User: The target is Solute-binding protein family 3/N-terminal domain-containing protein from Aerococcus viridans.

Target sequence: MTTAVNFANTPERRESYVYTDNYFYASTGIAVASDDTETNTLEDLAGESVNAVVGSNYAEVLKEYDTDDQIGLEFVESMAVAVANIQSGNVKGYVNGYEELTAQIKNRDLDLRMIDETFGEKPVGFPFKDTEENQQIIADFNAALQTLSEDGTLAEISNEYFGLDITQSKEAE

Starting binder: SLEEALEKLERLDEAFEDDDEEALEEILKEFEDSEDAFEKALYASFKNYDGSPATIKVAMKVFRFLLKVREQ

Modelled complex:
Amino acid sequence: MTTAVNFANTPERRESYVYTDNYFYASTGIAVASDDTETNTLEDLAGESVNAVVGSNYAEVLKEYDTDDQIGLEFVESMAVAVANIQSGNVKGYVNGYEELTAQIKNRDLDLRMIDETFGEKPVGFPFKDTEENQQIIADFNAALQTLSEDGTLAEISNEYFGLDITQSKEAE
Amino acid sequence: SLEEALEKLERLDEAFEDDDEEALEEILKEFEDSEDAFEKALYASFKNYDGSPATIKVAMKVFRFLLKVREQ
């Protein structure tokens, strides 16, 4: 499942688009071998190497949060290569989108687990071209999203697909 | 139209559940080629968000809600 790209509601991505209200909050995470029960924070990865797919924004997020530059980043062409490297002991982990990677591990029955720590949380909304006629469409979307948030539908979808509730920002906790 | 966009969403959701990559590519191209504002926004979202199956379900619920409001 490689057809999706994160279109987060960030300043850099808003130049041509106007976003609806956020319906999810997406974070960065790191997968490790499922039998590695000791790695759960970025601090635990100090001195270790982590794979990222070439061109991944998630590698940049990791470098931002690894402020002491203690985690090695190695780039690979695909997730499959990263998984093989983890399984062979060549690298410790694989950095990617936390929520999507959690779903992929479940859906593909991968022998990986996500570490407890997540970082780089960003909001996710629907992007519309910035036109006057789209203003009413966005307002209608926002009203629908508010209803679906209040009645628990967004959380149900989130839990079904990801096994997590990503409808609320974790930074408010 | 809302009805037509919802029908395409339902087809896309089924294709994800069936792991039908050929259908996924065909349906996503229909979204890409569309001039409809809803379908353009959906294509941008599907192409750009890692959690595409979850996003499809959110969009379907939004569209069903909007259709119900319209009937009133």
């Amino acid at each position: 499942m490689t057809t999706a790209v994160n279109f987060a509601n960030t300043p850099e991505r808003r130049e041509s688009y106007v976003y609806t209200d956020n319906y999810f909050y997406a974070s960065t995470g790191i997968a490790v071998a499922s039998d590695d029960t000791e790695t759960n924070t970025l601090e635990d990865l100090a001195g270790e190497s982590v794979n990222a797919v070439v061109g991944s924004n998630y590698a940049e997020v990791l470098k931002e949060y690894d402020t002491d530059d203690q985690i090695g980043l190695e780039f690979v062409e695909s997730m499959a290569v990263a998984v093989a490297n983890i399984q062979s002991g060549n690298v410790k982990g694989y950095v990617n989108g936390y929520e999507e990677l959690t779903a992929q591990i479940k859906n593909r029955d991968l022998d990986l687990r996500m570490i407890d720590e997540t970082f780089g949380e960003k909001p996710v909304g629907f992007p519309f071209k910035d036109t006057e006629e789209n203003q009413q469409i966005i307002a209608d979307f926002n009203a629908a999203l508010q209803t679906l948030s209040e009645d628990g539908t967004l959380a149900e979808i989130s839990n079904e697909y990801f096994g997590l509730d990503i409808t609320q920002s974790k930074e408010a906790e | 139209s809302l009805e037509e966009a919802l029908e395409k969403l339902e087809r896309l959701d089924e294709a994800f559940e069936d792991d039908d990559e050929e259908a996924l590519e065909e349906i996503l191209k229909e979204f890409e080629d569309s001039e409809d504002a809803f379908e353009k926004a959906l294509y941008a979202s599907f192409k750009n968000y890692d959690g595409s199956p979850a996003t499809i379900k959110v969009a379907m619920k939004v569209f069903r809600f909007l259709l119900k409001v319209r009937e009133q």

Model: All structures and changes in binding discussed here are a computational model's predictions, not measurements.

User: Round 1 makes two swaps in the binder, S45R in helix 3 and V62N in helix 4. S45 rests on target F126, and V62 on target F141, A144 and L145. What happens?

Model: Predicted affinity decreases sharply, and the starting design remains the incumbent. The model cannot place the variant reliably. Arginine may be too long for its spot, and polar asparagine is probably a poor match for a hydrophobic patch, but either swap could be responsible.

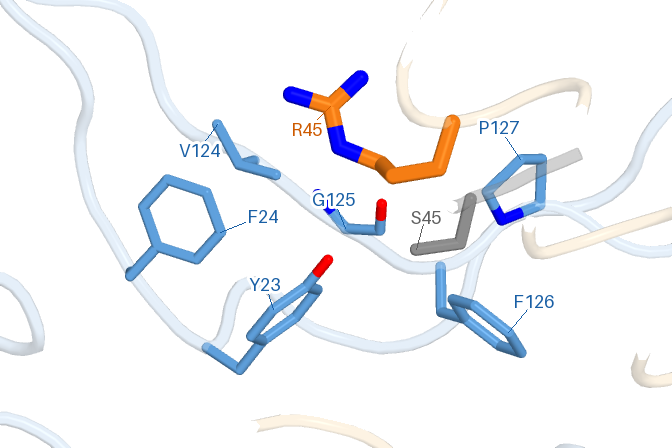
The binder's S45R is shown near target Y23, F126 and P127, with the old side chain gray, the new one orange and target residues blue. The close-ups each come from a single predicted structure, whose polar contacts are dashed; the text goes by what most predictions agree on, which may be fewer bonds.

User: Round 2 is A54G, in helix 4. The alanine sits against target F24, Y161 and F162.

Model: This is predicted to be highly deleterious, so the incumbent stays. No dependable bound arrangement emerges. Glycine removes the methyl group that meets those aromatic rings and makes a helix more flexible, and both effects could contribute.

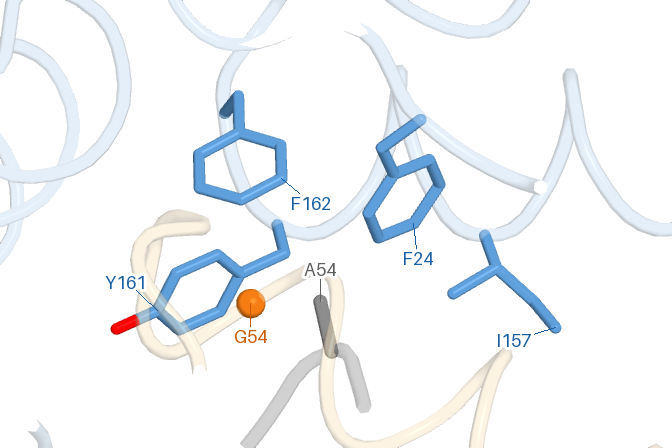
A54G is laid onto the earlier pose, near target F24, I157, Y161 and F162.

User: What about K57V in round 3? This helix 4 lysine lies against target I157.

Model: The variant is a far poorer predicted binder and is dropped. Its placement is uncertain, leaving no new contacts to read. Valine might seem a natural partner for isoleucine, but it lacks the reach of lysine's hydrocarbon stem and is less comfortable in a helix, which may explain the loss.

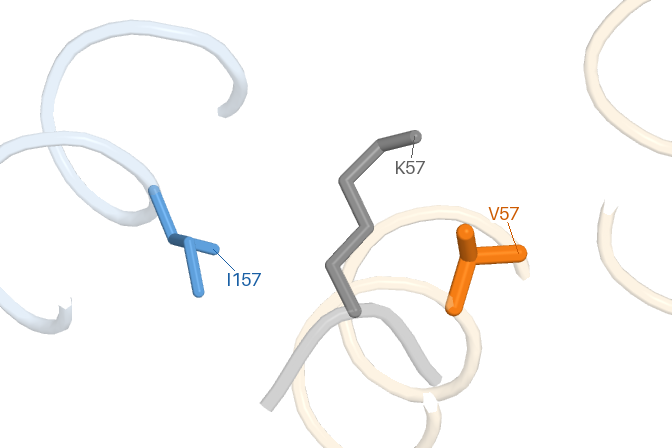
K57V is laid onto the earlier pose, beside target I157.

User: Round 4 combines K61R, F65L and L66W in helix 4. K61 touches target L148 and T153, F65 touches target A144 and T147, and L66 touches target D140 and F141.

Model: Together they are predicted to be severely damaging, and none is kept. The model finds no convincing way to dock this binder. Tryptophan could crowd the interface while leucine covers less surface than phenylalanine, though the effects cannot be separated.

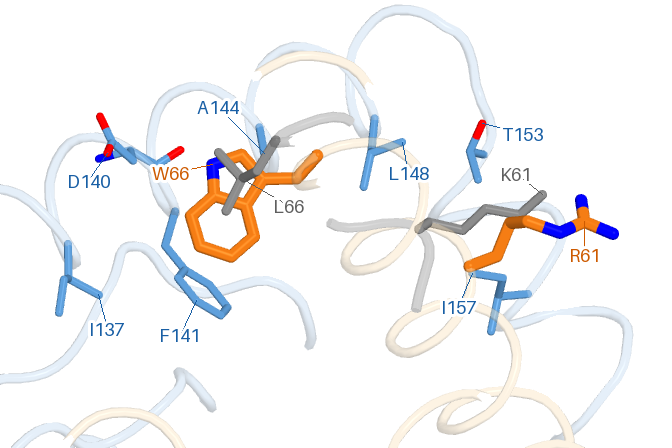
L66W and K61R are laid onto the earlier pose, near target D140, F141, L148 and T153.

User: Round 5 pairs P53I with A59Y, also in helix 4. P53 contacts target Y161, and A59 contacts target F126.

Model: There is a large decrease in predicted affinity, which leaves the starting design in place. The complex is too uncertain to interpret. A tyrosine ring may not fit where a methyl group did, or the start of the helix may depend on proline's rigidity.

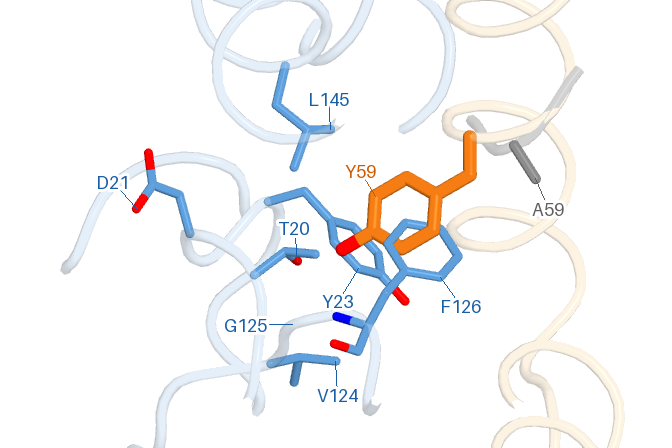
A59Y is laid onto the earlier pose, near target Y23, V124, G125 and F126.

User: Round 6 brings S45T, S52N and L66V. S45 meets target F126, the loop residue S52 has no consistent partner, and L66 meets target D140 and F141.

Model: The result is a better predicted binder, and it becomes the incumbent with all three swaps. The binder shifts, and its N48 leaves target F7. T45 grazes target Y23, G125, F126 and P127, N52 brushes target E100, Y161 and F162, and V66 keeps leucine's partners. These modest changes may allow a better overall seating, but the light new contacts don't single out a cause.

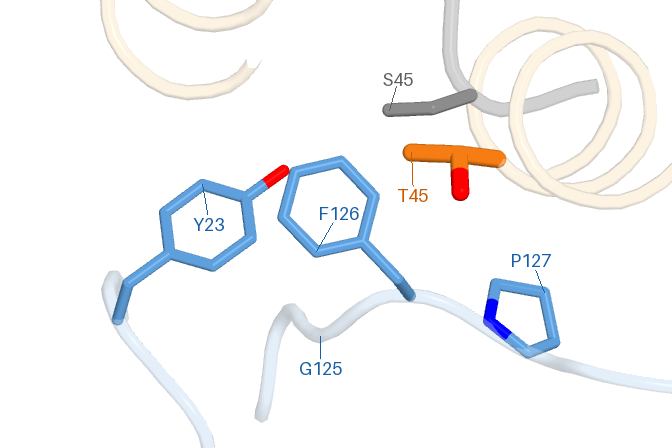
S45T is shown with target Y23, G125, F126 and P127.

User: Round 7 tries L28A, F38W and R70K. L28, in helix 2, has no regular contact with the target. F38, in helix 3, touches target F128, I137 and F141, and R70, in helix 4, forms a salt bridge with target D140.

Model: Predicted affinity decreases, so the round 6 design holds. A28 still has no partner and K70 preserves the salt bridge, but W38 loses target F128. As the binder moves, its N52 gains a hydrogen bond to target N96, while its L42, P53 and A54 lose aromatic contacts. The bigger ring may fit less well, although L28A could also loosen the binder's own fold.

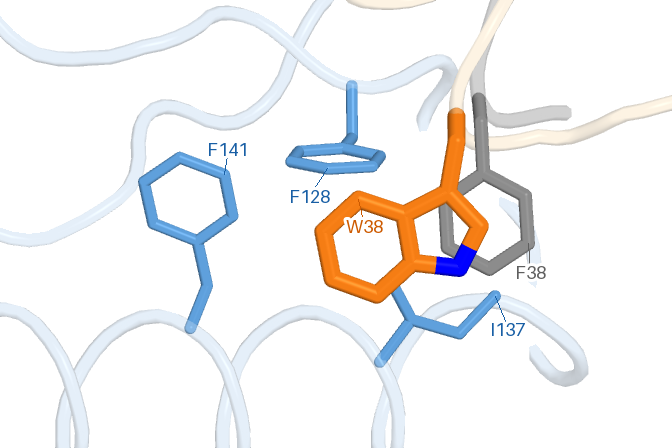
F38W is shown with target F128, I137 and F141.

User: Round 8 is V58P alone. This helix 4 valine nestles among target Y23, F24, L154 and I157.

Model: The swap is predicted to be deleterious and is not kept. In a shifted pose, P58 touches target F24, Y161 and F162. Binder K61 gains a salt bridge to target E160, but binder L42, Y49 and P53 lose contacts. Proline cannot donate a backbone hydrogen bond, so it probably distorts this helix.

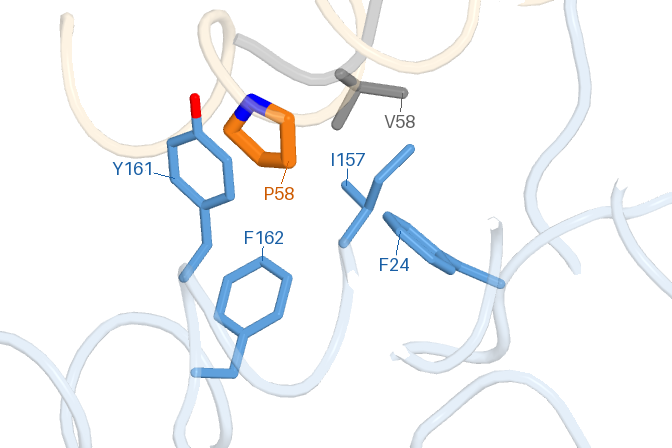
V58P is shown with target F24, I157, Y161 and F162, with the old binder laid onto the new pose.

User: In round 9 the swaps are A37D and R70G. A37, in helix 3, only skims target F128, N134 and I137, while R70 has its salt bridge to target D140.

Model: This gives a poorer predicted binder, and the incumbent is unchanged. D37 lands near the similarly charged target E133, and G70 makes no lasting contact. The pose moves, taking binder F38 off target F141. Charge repulsion and the loss of a side chain at position 70 are both plausible causes.

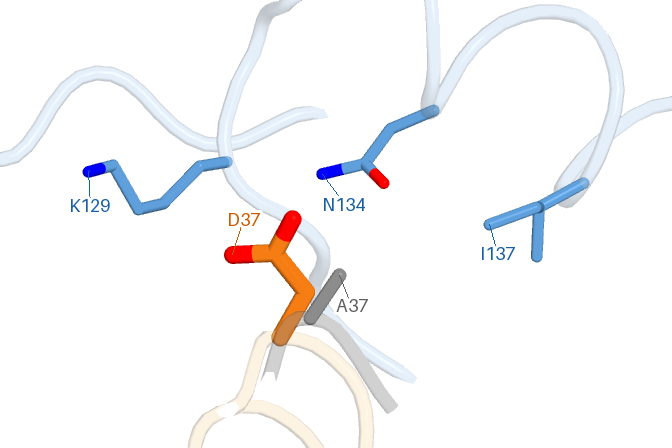
A37D is shown with target K129, N134 and I137.

User: Round 10 changes the same positions, with A37M and R70I. Again the alanine lightly touches target F128, N134 and I137, and the arginine pairs with target D140.

Model: The pair is predicted to be advantageous, and both swaps enter the new incumbent. M37 settles against target N134 and I137, and I70 rests on target D140, so the salt bridge appears dispensable. The binder moves, bringing its T45 onto target F126 and its N52 against target E100, with a hydrogen bond to target N96. Added surface contact may help, but neither swap can take the credit alone. Those T45 and N52 contacts also appear in round 7, so they are not the whole explanation.

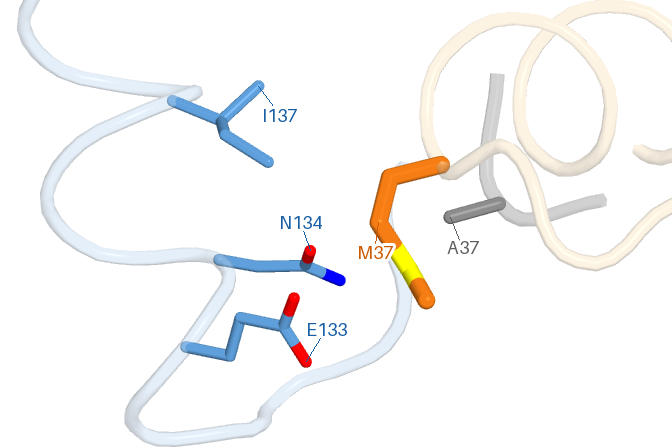
A37M is shown with target E133, N134 and I137.

User: Round 11 is F38M. In the incumbent, F38 lies against target F128 and I137.

Model: Predicted affinity decreases, and phenylalanine stays. M38 touches target I137 and F141 but not F128, while binder M37 picks up target E133. Tryptophan also loses F128 in round 7, which suggests that phenylalanine's size and flat shape suit this spot.

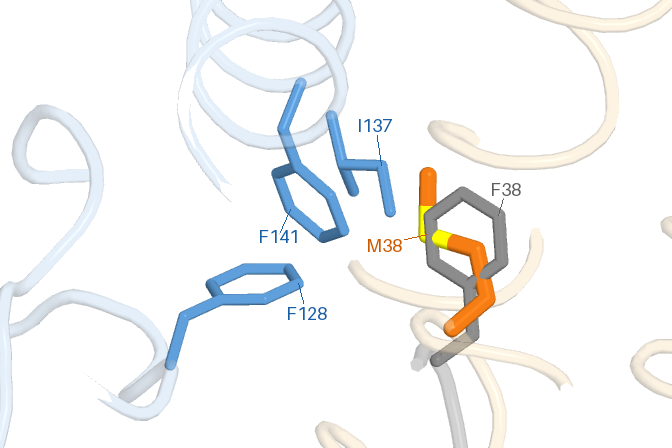
F38M is shown with target F128, I137 and F141.

User: Round 12 applies V58P to the current incumbent, where V58 contacts target F24, I157, Y161 and F162.

Model: Here it is predicted to be strongly damaging, and it is discarded. P58 keeps the aromatic partners but loses target I157. The shifted binder also gives up the hydrogen bonds from its N52 to target N96 and from its A54 backbone to target E100, and its F38 leaves target F128. As in round 8, a disturbed helix is the likely reason.

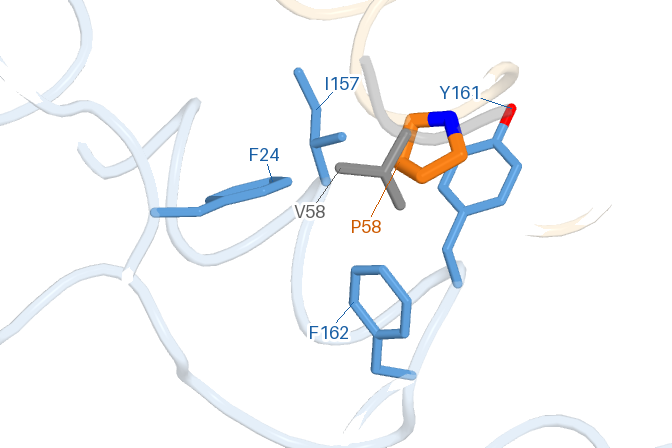
V58P is shown with target F24, I157, Y161 and F162.

User: Round 13 combines A54K, V62L and V66W. A54 touches target F162 and makes a backbone hydrogen bond to target E100. V62 now sits among target Y23, F126, L154 and I157, and V66 against target F141, A144 and L145.

Model: The variant is a much poorer predicted binder, so the round 10 design carries on. The model offers no trustworthy complex. Every swap enlarges a side chain on the contact face of helix 4, so crowding is a reasonable guess, though no single one can be blamed.

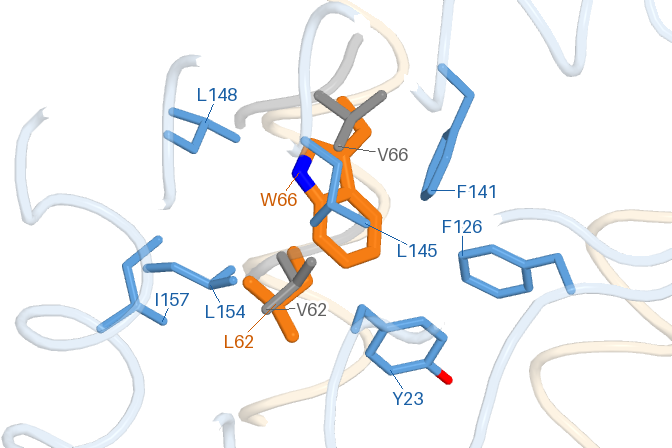
V66W and V62L are shown near target Y23, F126, F141, L145 and L154.

User: Round 14 is M37S. The methionine leans on target N134 and I137.

Model: This swap is predicted to be beneficial, and the variant takes over as the incumbent. S37 forms a hydrogen bond with target N134. Since nothing else is swapped, the gain belongs to this position. A small, uncharged hydroxyl group probably suits this polar edge better than a long hydrophobic chain, and it avoids the charge that aspartate places near target E133.

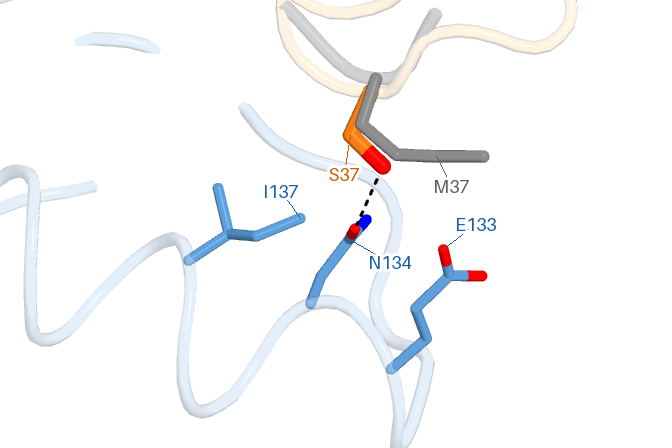
M37S is shown with target E133, N134 and I137.

User: Round 15 pairs T45N with A59L. T45 rests on target F126, and A59 just grazes target Y23 and F126.

Model: Predicted affinity decreases steeply, and neither swap is kept. N45 trades the F126 contact for a hydrogen bond to the backbone of target G125, and L59 presses on target Y23. The binder shifts and its N48, Y49 and D50 gain contacts, but its A54 leaves target F162 and its V58 leaves target I157. Leucine may push helix 4 out of place, or the new hydrogen bond may not make up for threonine's fit.

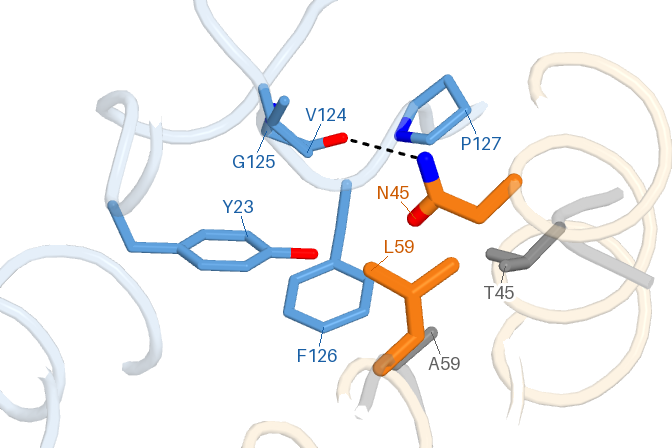
T45N and A59L are shown with target Y23, V124, G125, F126 and P127.

User: Which design is best overall?

Model: The round 14 design, which is a far better predicted binder than the start. It carries A37S, S45T, S52N, L66V and R70I, and its interface is modelled with confidence.

Final binder: SLEEALEKLERLDEAFEDDDEEALEEILKEFEDSEDSFEKALYATFKNYDGNPATIKVAMKVFRFVLKVIEQ

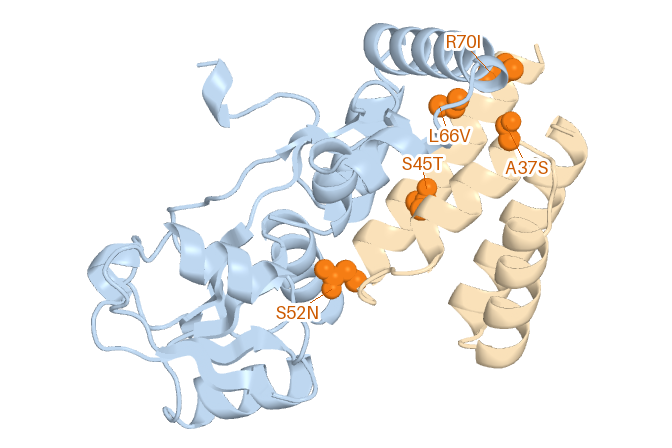
The whole final complex is shown with the target pale blue, the binder pale orange and the side chains that differ from the start as orange spheres.

User: What does this target want from a binder?

Model: The predictions favor compact hydrophobic side chains along binder helix 4. A54 meets target F162, V58 meets target F24, I157, Y161 and F162, V62 meets target Y23, F126, L154 and I157, and V66 meets target F141, A144 and L145. Beside them, binder F63 covers target F126 and F141, and binder F65 covers target L148 and T153. The long lysines at binder positions 57 and 61 reach target Y161, with K61 also pairing with target E160.

In helix 3, the predictions favor phenylalanine at 38, against target F128, I137 and F141, and small residues at 41, 44 and 45, along target F126 to F128. Neutral polar groups suit the edges, where binder S37 hydrogen bonds to target N134, N52 to target N96, and T55 to target E100. Position 70 does not appear to need a charge.

The clearest things to avoid, each predicted to be damaging on its own, are glycine at binder position 54, valine at 57, proline at 58 and methionine at 38. Bulky residues at 45, 59 and 66 and a negative charge at 37 also look unfavorable, though that evidence comes only from combined swaps.